Side-chain preferences of a minibinder against a Myb-like domain

A tryptophan is the lone aromatic residue of the site considered here, a mostly helical surface on the Myb-like domain of chicken (Gallus gallus) Myb/SANT-like DNA-binding domain-containing protein 2. The binder is a helical miniprotein of 80 residues. All structures and binding changes described are computed predictions, not experimental observations.

Target sequence: SWTPAETNALIAVWGNERLVEARYQQLEGAGTVFGSKAPGPAMYERVSRALAELGYERTPSQCRERIKTLR

Starting binder: SNLPSKKELKERARLINAAMWISKRILELLEDVNDEEFIETAFELMRLAKARPTDVEKSKRELKKIIKRLEKILKRIKAQ

Each step mutates the baseline, the best binder so far, and is compared with it. Mutated residues always belong to the binder, and the residues they contact belong to the target.

1. E28I, E36V and I39N alter a glutamate without a steady partner, another that grazes target Q26, and an isoleucine resting on target A22. The calculation is indifferent to the combination, and the baseline stands. The variant cannot be placed reliably, so contacts offer no explanation.

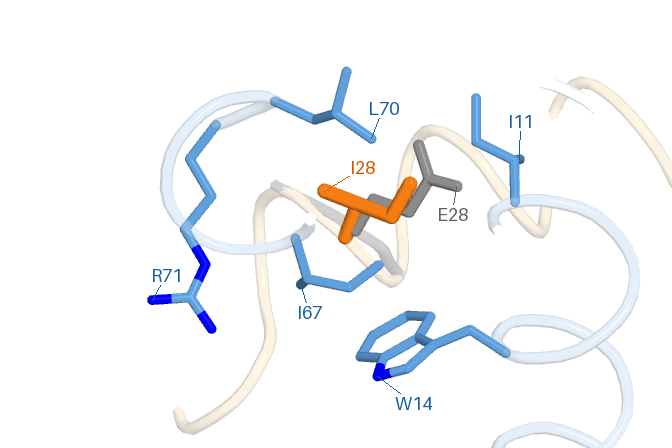
E28I near target I11, W14 and L70, with the old side chain in gray, the new one in orange and target residues in blue. In every panel, a dashed line is a polar contact in that particular model; some don't hold up in repeat predictions, and the text doesn't count them.

2. V33I enlarges a loop valine lying against target R18 and A22. The mutation is disfavored and set aside. No dependable binding geometry emerges, though the extra carbon may fit poorly in the starting arrangement.

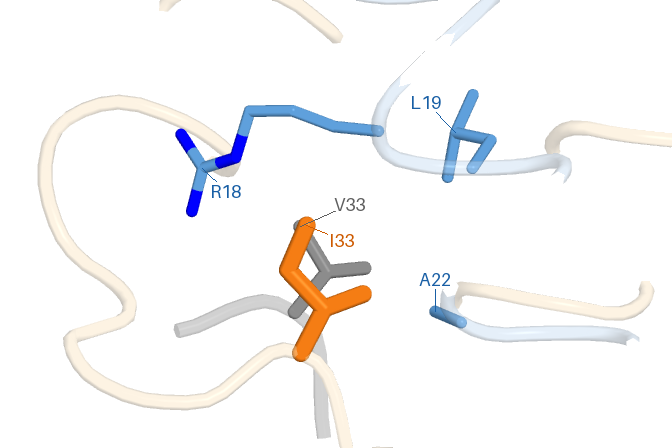
V33I beside target R18, L19 and A22.

3. K24F, V33I and M46Q are made together. K24 has no lasting contact, V33 lies on target R18 and A22, and M46 brushes N16 and L19. The calculation strongly favors this variant, which becomes the baseline. The binder shifts: F24 settles among target I11, W14, L70 and R71, Q46 meets G15 and L19, and I33 loses steady contact. Covering a largely nonpolar patch with an aromatic ring plausibly outweighs the backbone hydrogen bonds lost at binder L30 and E31, although no mutation can be credited alone.

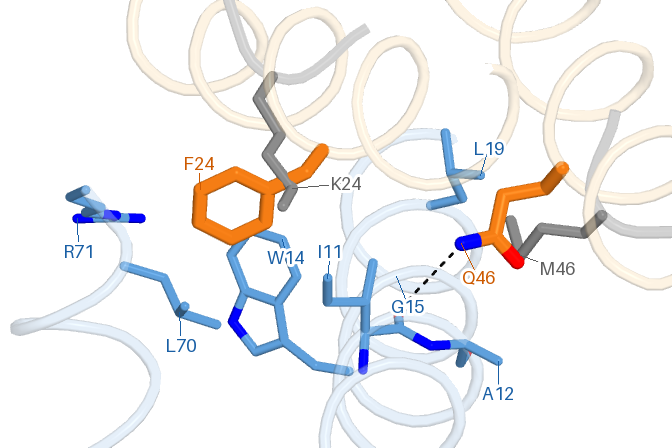
K24F and M46Q with target I11, W14, G15, L19, L70 and R71.

4. E40N removes the charge from a glutamate that forms a salt bridge with target R23. The change is neither favored nor disfavored, and E40 stays. Asparagine hydrogen-bonds to the same arginine, suggesting that a neutral polar partner suffices.

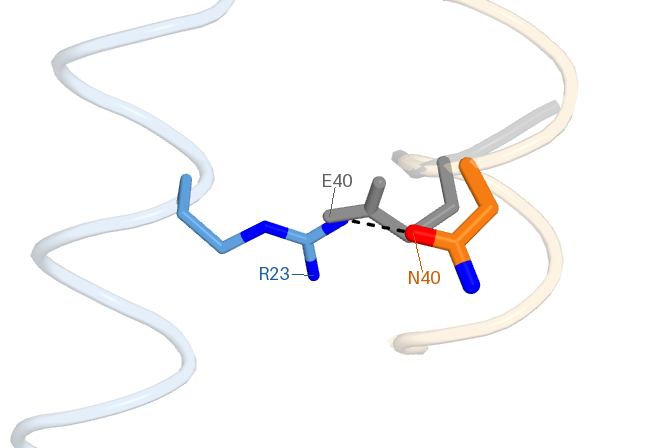
E40N next to target R23.

5. I39E puts an acid in place of the second-helix isoleucine, which now contacts target A22, R23 and Q26. It is heavily disfavored. The complex has no reliable structure, but the cost of stripping water from a carboxylate probably exceeds any attraction to R23.

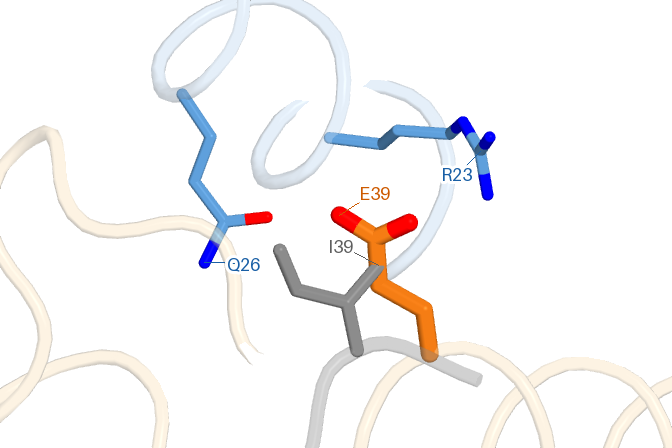
I39E with target R23 and Q26.

6. I39Y offers an aromatic ring to the same patch of target A22, R23 and Q26. The calculation disfavors it by a wide margin. Tyrosine keeps A22 and R23 but loses Q26, and the binder moves, parting its F24 from target L70. The ring may be too bulky for the existing fit.

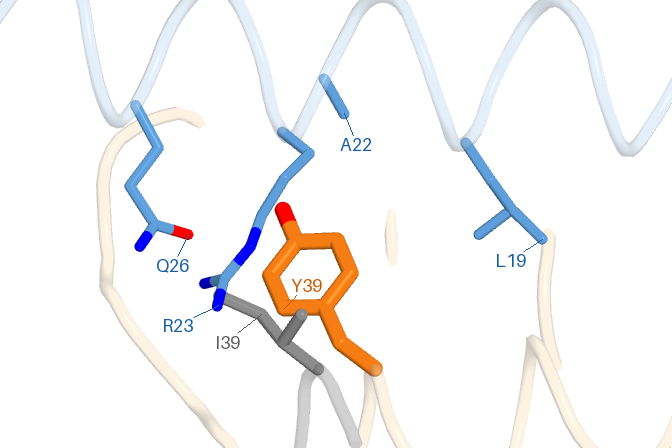
I39Y among target L19, A22, R23 and Q26.

7. L30I, A42L and F43Y all surround target L19. L30 also reaches R18 and A22, F43 also reaches V20 and R23, and A42 makes only glancing contact. The set is strongly disfavored and yields no trustworthy placement. Crowding around L19 is a possible cause, since two of the side chains grow and the third changes its branching.

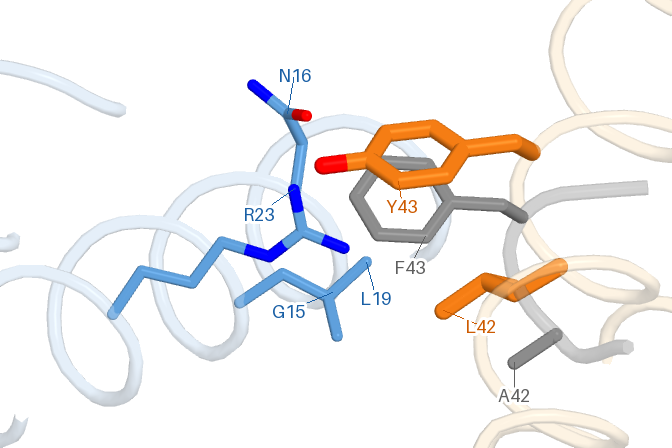
F43Y and A42L with target G15, N16, L19 and R23.

8. W21R replaces a first-helix tryptophan that lies across target I11 and L70. The result is sharply disfavored. Although the new geometry is uncertain, a flexible, charged arginine is presumably a poor substitute for a broad ring on these aliphatic side chains.

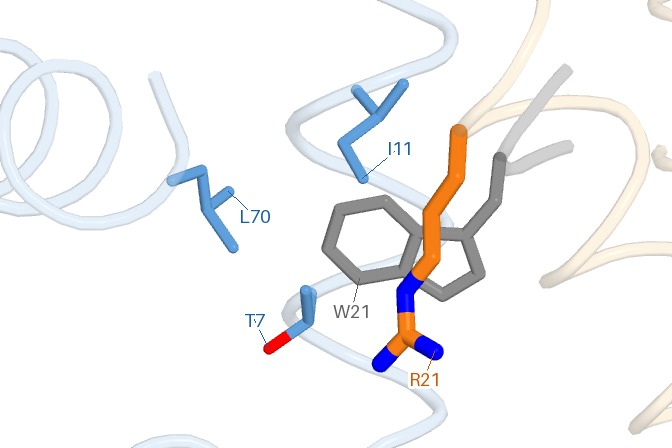
W21R near target T7, I11 and L70.

9. W21K, I39L and F43I affect both ends of the interface: W21 on target I11 and L70, I39 on A22, R23 and Q26, and F43 on L19, V20 and R23. The calculation greatly disfavors the trio and finds no convincing arrangement. Losing both aromatic side chains may be responsible, and leucine at position 39 cannot be judged separately.

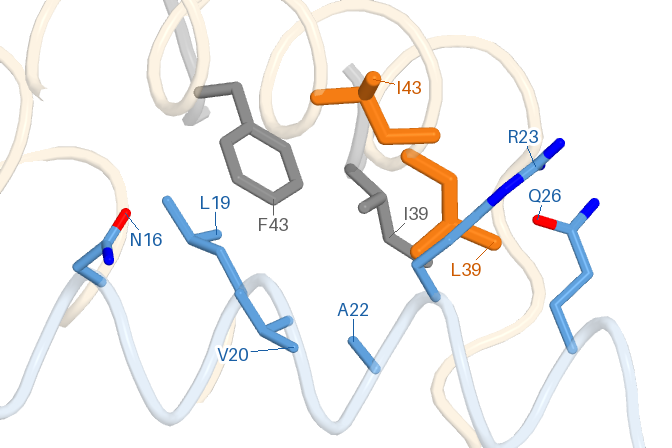
I39L and F43I with target L19, V20, A22, R23 and Q26.

10. L27Y changes a leucine that covers target W14, G15 and L19. Tyrosine is favored by the calculation and joins the baseline. It retains W14 and G15, trades L19 for R18, and hydrogen-bonds to the G15 backbone, while binder W21 gains a hydrogen bond to target N8. Glycine, lacking a side chain, probably leaves room for the ring to lie close and reach R18.

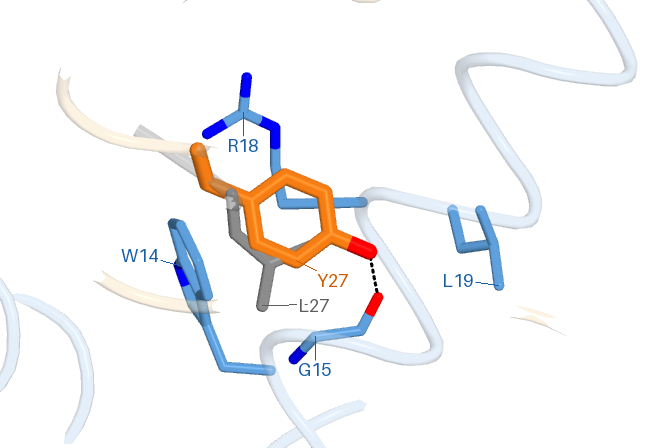
L27Y beside target W14, G15, R18 and L19.

11. W21K and F24K are combined with K58E, which lies off the interface in the third helix. Both rings rest on target I11 and L70, with W21 extending to T7 and N8, and F24 to W14, I67 and R71. This variant is heavily disfavored. The binder docks differently, with K24 touching only L70 and neither K21 nor E58 engaged. Lysines seem unable to replace the nonpolar cover of the rings.

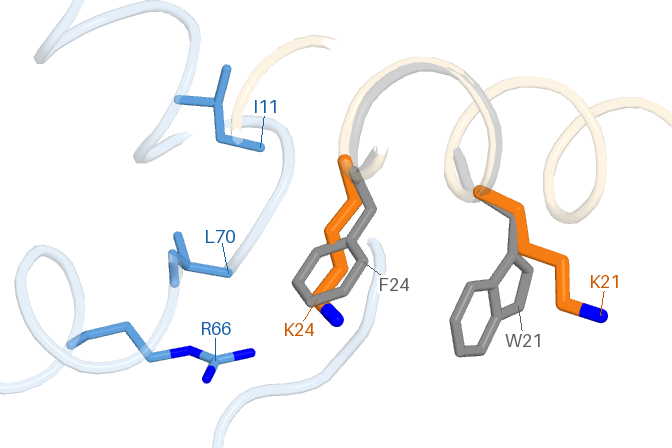
F24K and W21K with target I11, R66 and L70.

12. R25Y, F43W and Q46M alter polar and nonpolar contacts at once. R25 and Q46 hydrogen-bond to the target backbone at L70 and A12, respectively, and F43 leans on L19 and R23. The calculation strongly disfavors the combination. W43 and M46 both pack against the target, but Y25 has no steady partner, and binder W21 lets go of target T7 and N8. The added packing apparently fails to repay the lost hydrogen bonds.

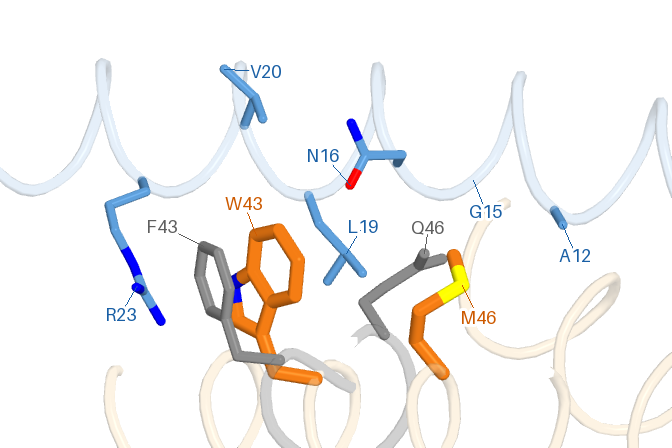
Q46M and F43W among target A12, G15, N16, L19, V20 and R23.

13. Y27L, K50R and K78E replace the tyrosine on target W14, G15 and R18, a lysine hydrogen-bonded to N16, and a lysine outside the interface. Together they are disfavored by a large margin. L27 exchanges R18 for L19 and cannot bond to G15, R50 moves to A12, and E78 remains unengaged. The reversion likely contributes, given step 10, but the other mutations may share the cost.

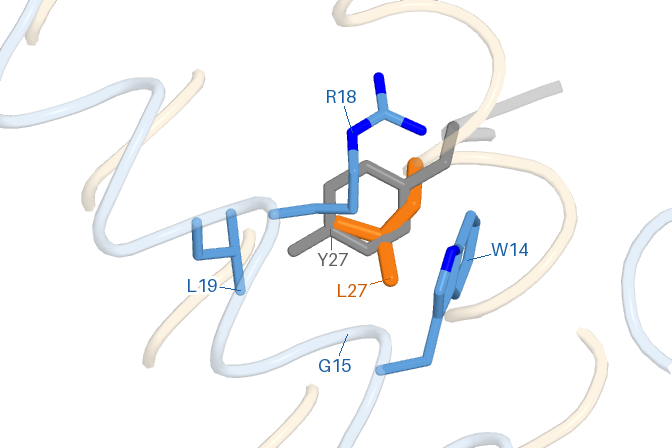
Y27L with target W14, G15, R18 and L19.

14. W21K, R25K and Q46K substitute lysines for the tryptophan on target T7, N8, I11 and L70 and for the residues bonded to the backbone of L70 and A12. The variant is sharply disfavored. In the shifted complex, K21 and K25 hold no steady contact, and K46 only skims A12 and N16. Loss of the tryptophan may explain much of this, in line with step 8.

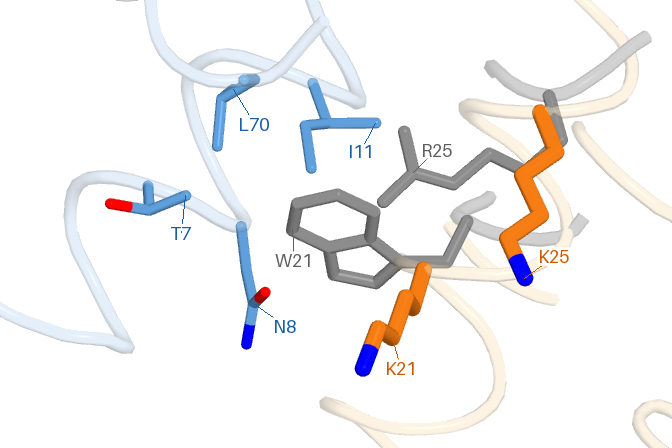
W21K and R25K near target T7, N8, I11 and L70.

15. Y27I places a branched aliphatic residue where tyrosine contacts target W14 and R18 and hydrogen-bonds to G15. The calculation slightly favors it, and it is carried forward. Isoleucine spans W14, G15, R18 and L19, while binder M20 regains target N8 and I11. The hydrogen bond thus appears dispensable. Packing against R18, which tyrosine and isoleucine achieve and leucine does not, may matter more.

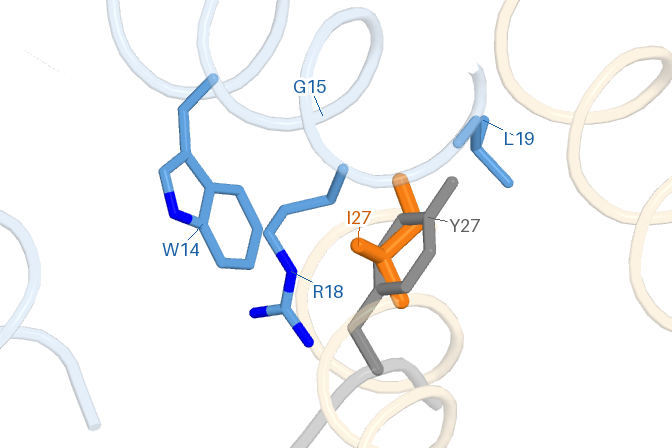
Y27I beside target W14, G15, R18 and L19.

16. I39W, F43Q and K50L remodel the second helix, where I39 meets target A22, R23 and Q26, F43 meets L19, V20 and R23, and K50 now meets A12. The set is greatly disfavored. The binder shifts, with W39 adding L19 and a hydrogen bond to Q26, L50 touching N16, and Q43 disengaging. These gains seemingly cannot offset the missing phenylalanine, and bulk at position 39 may itself displace the binder, as in step 6.

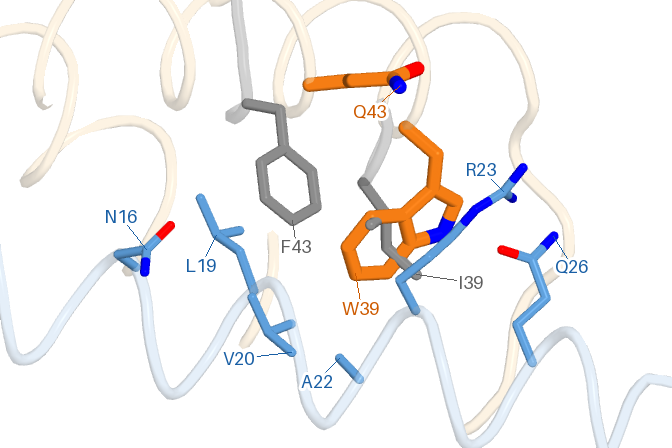
I39W and F43Q with target L19, V20, A22, R23 and Q26.

17. S23G, F24K and I27L fall in the first helix. S23 grazes target I11, F24 sits among I11, W14, I67, L70 and R71, and I27 covers W14, G15, R18 and L19. The calculation strongly disfavors the variant and cannot place it with confidence. A charge on the nonpolar patch is a likely cause, and glycine may also loosen the helix.

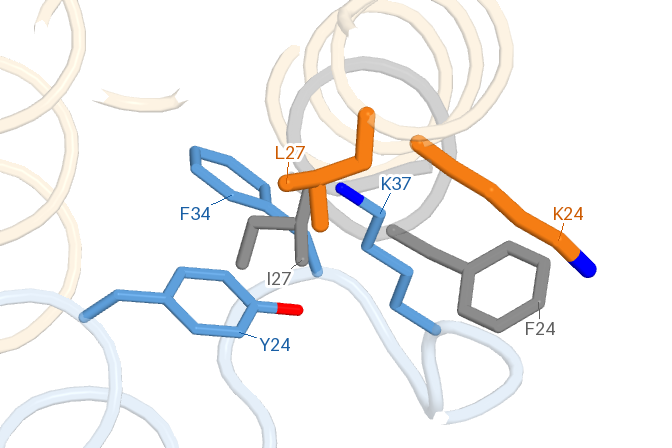
I27L and F24K with target Y24, F34 and K37.

The best design overall comes from step 15. It carries K24F, L27I, V33I and M46Q, is strongly favored over the start, and has a confidently predicted interface.

Final binder: SNLPSKKELKERARLINAAMWISFRIIELLEDINDEEFIETAFELQRLAKARPTDVEKSKRELKKIIKRLEKILKRIKAQ

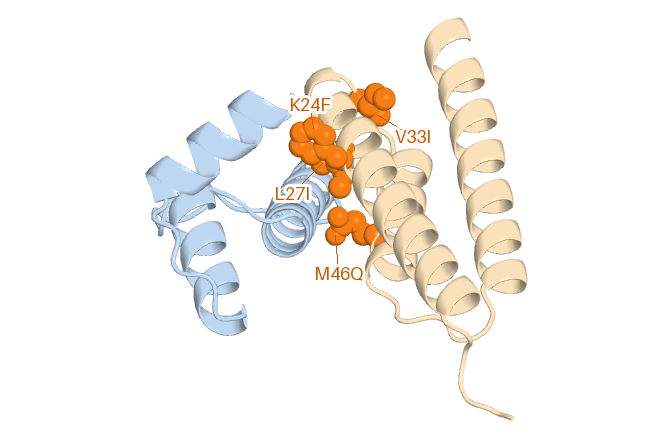
The final complex, with the target in pale blue, the binder in pale orange and the side chains that differ from the start as orange spheres.

The predictions favor a binder that covers this target's nonpolar surface with two helices. On the first, they prefer aromatic W21 and F24 over the patch formed by target I11, W14 and L70, with binder M20 alongside. At binder position 27, over target G15 and R18, isoleucine narrowly leads tyrosine, which leads leucine. On the second helix they prefer compact, nonpolar I39 against target A22. Binder L30, A42, F43 and Q46 gather around target L19, although these positions are varied only in combination with others.

Binder E28 and E31 pair with target R71, and binder E40 with target R23, where asparagine serves about equally well. The predictions argue against charged or bulky aromatic residues at binder position 39 and against positive charge in place of W21. Less directly, they also discourage lysine at position 24 and added bulk around target L19.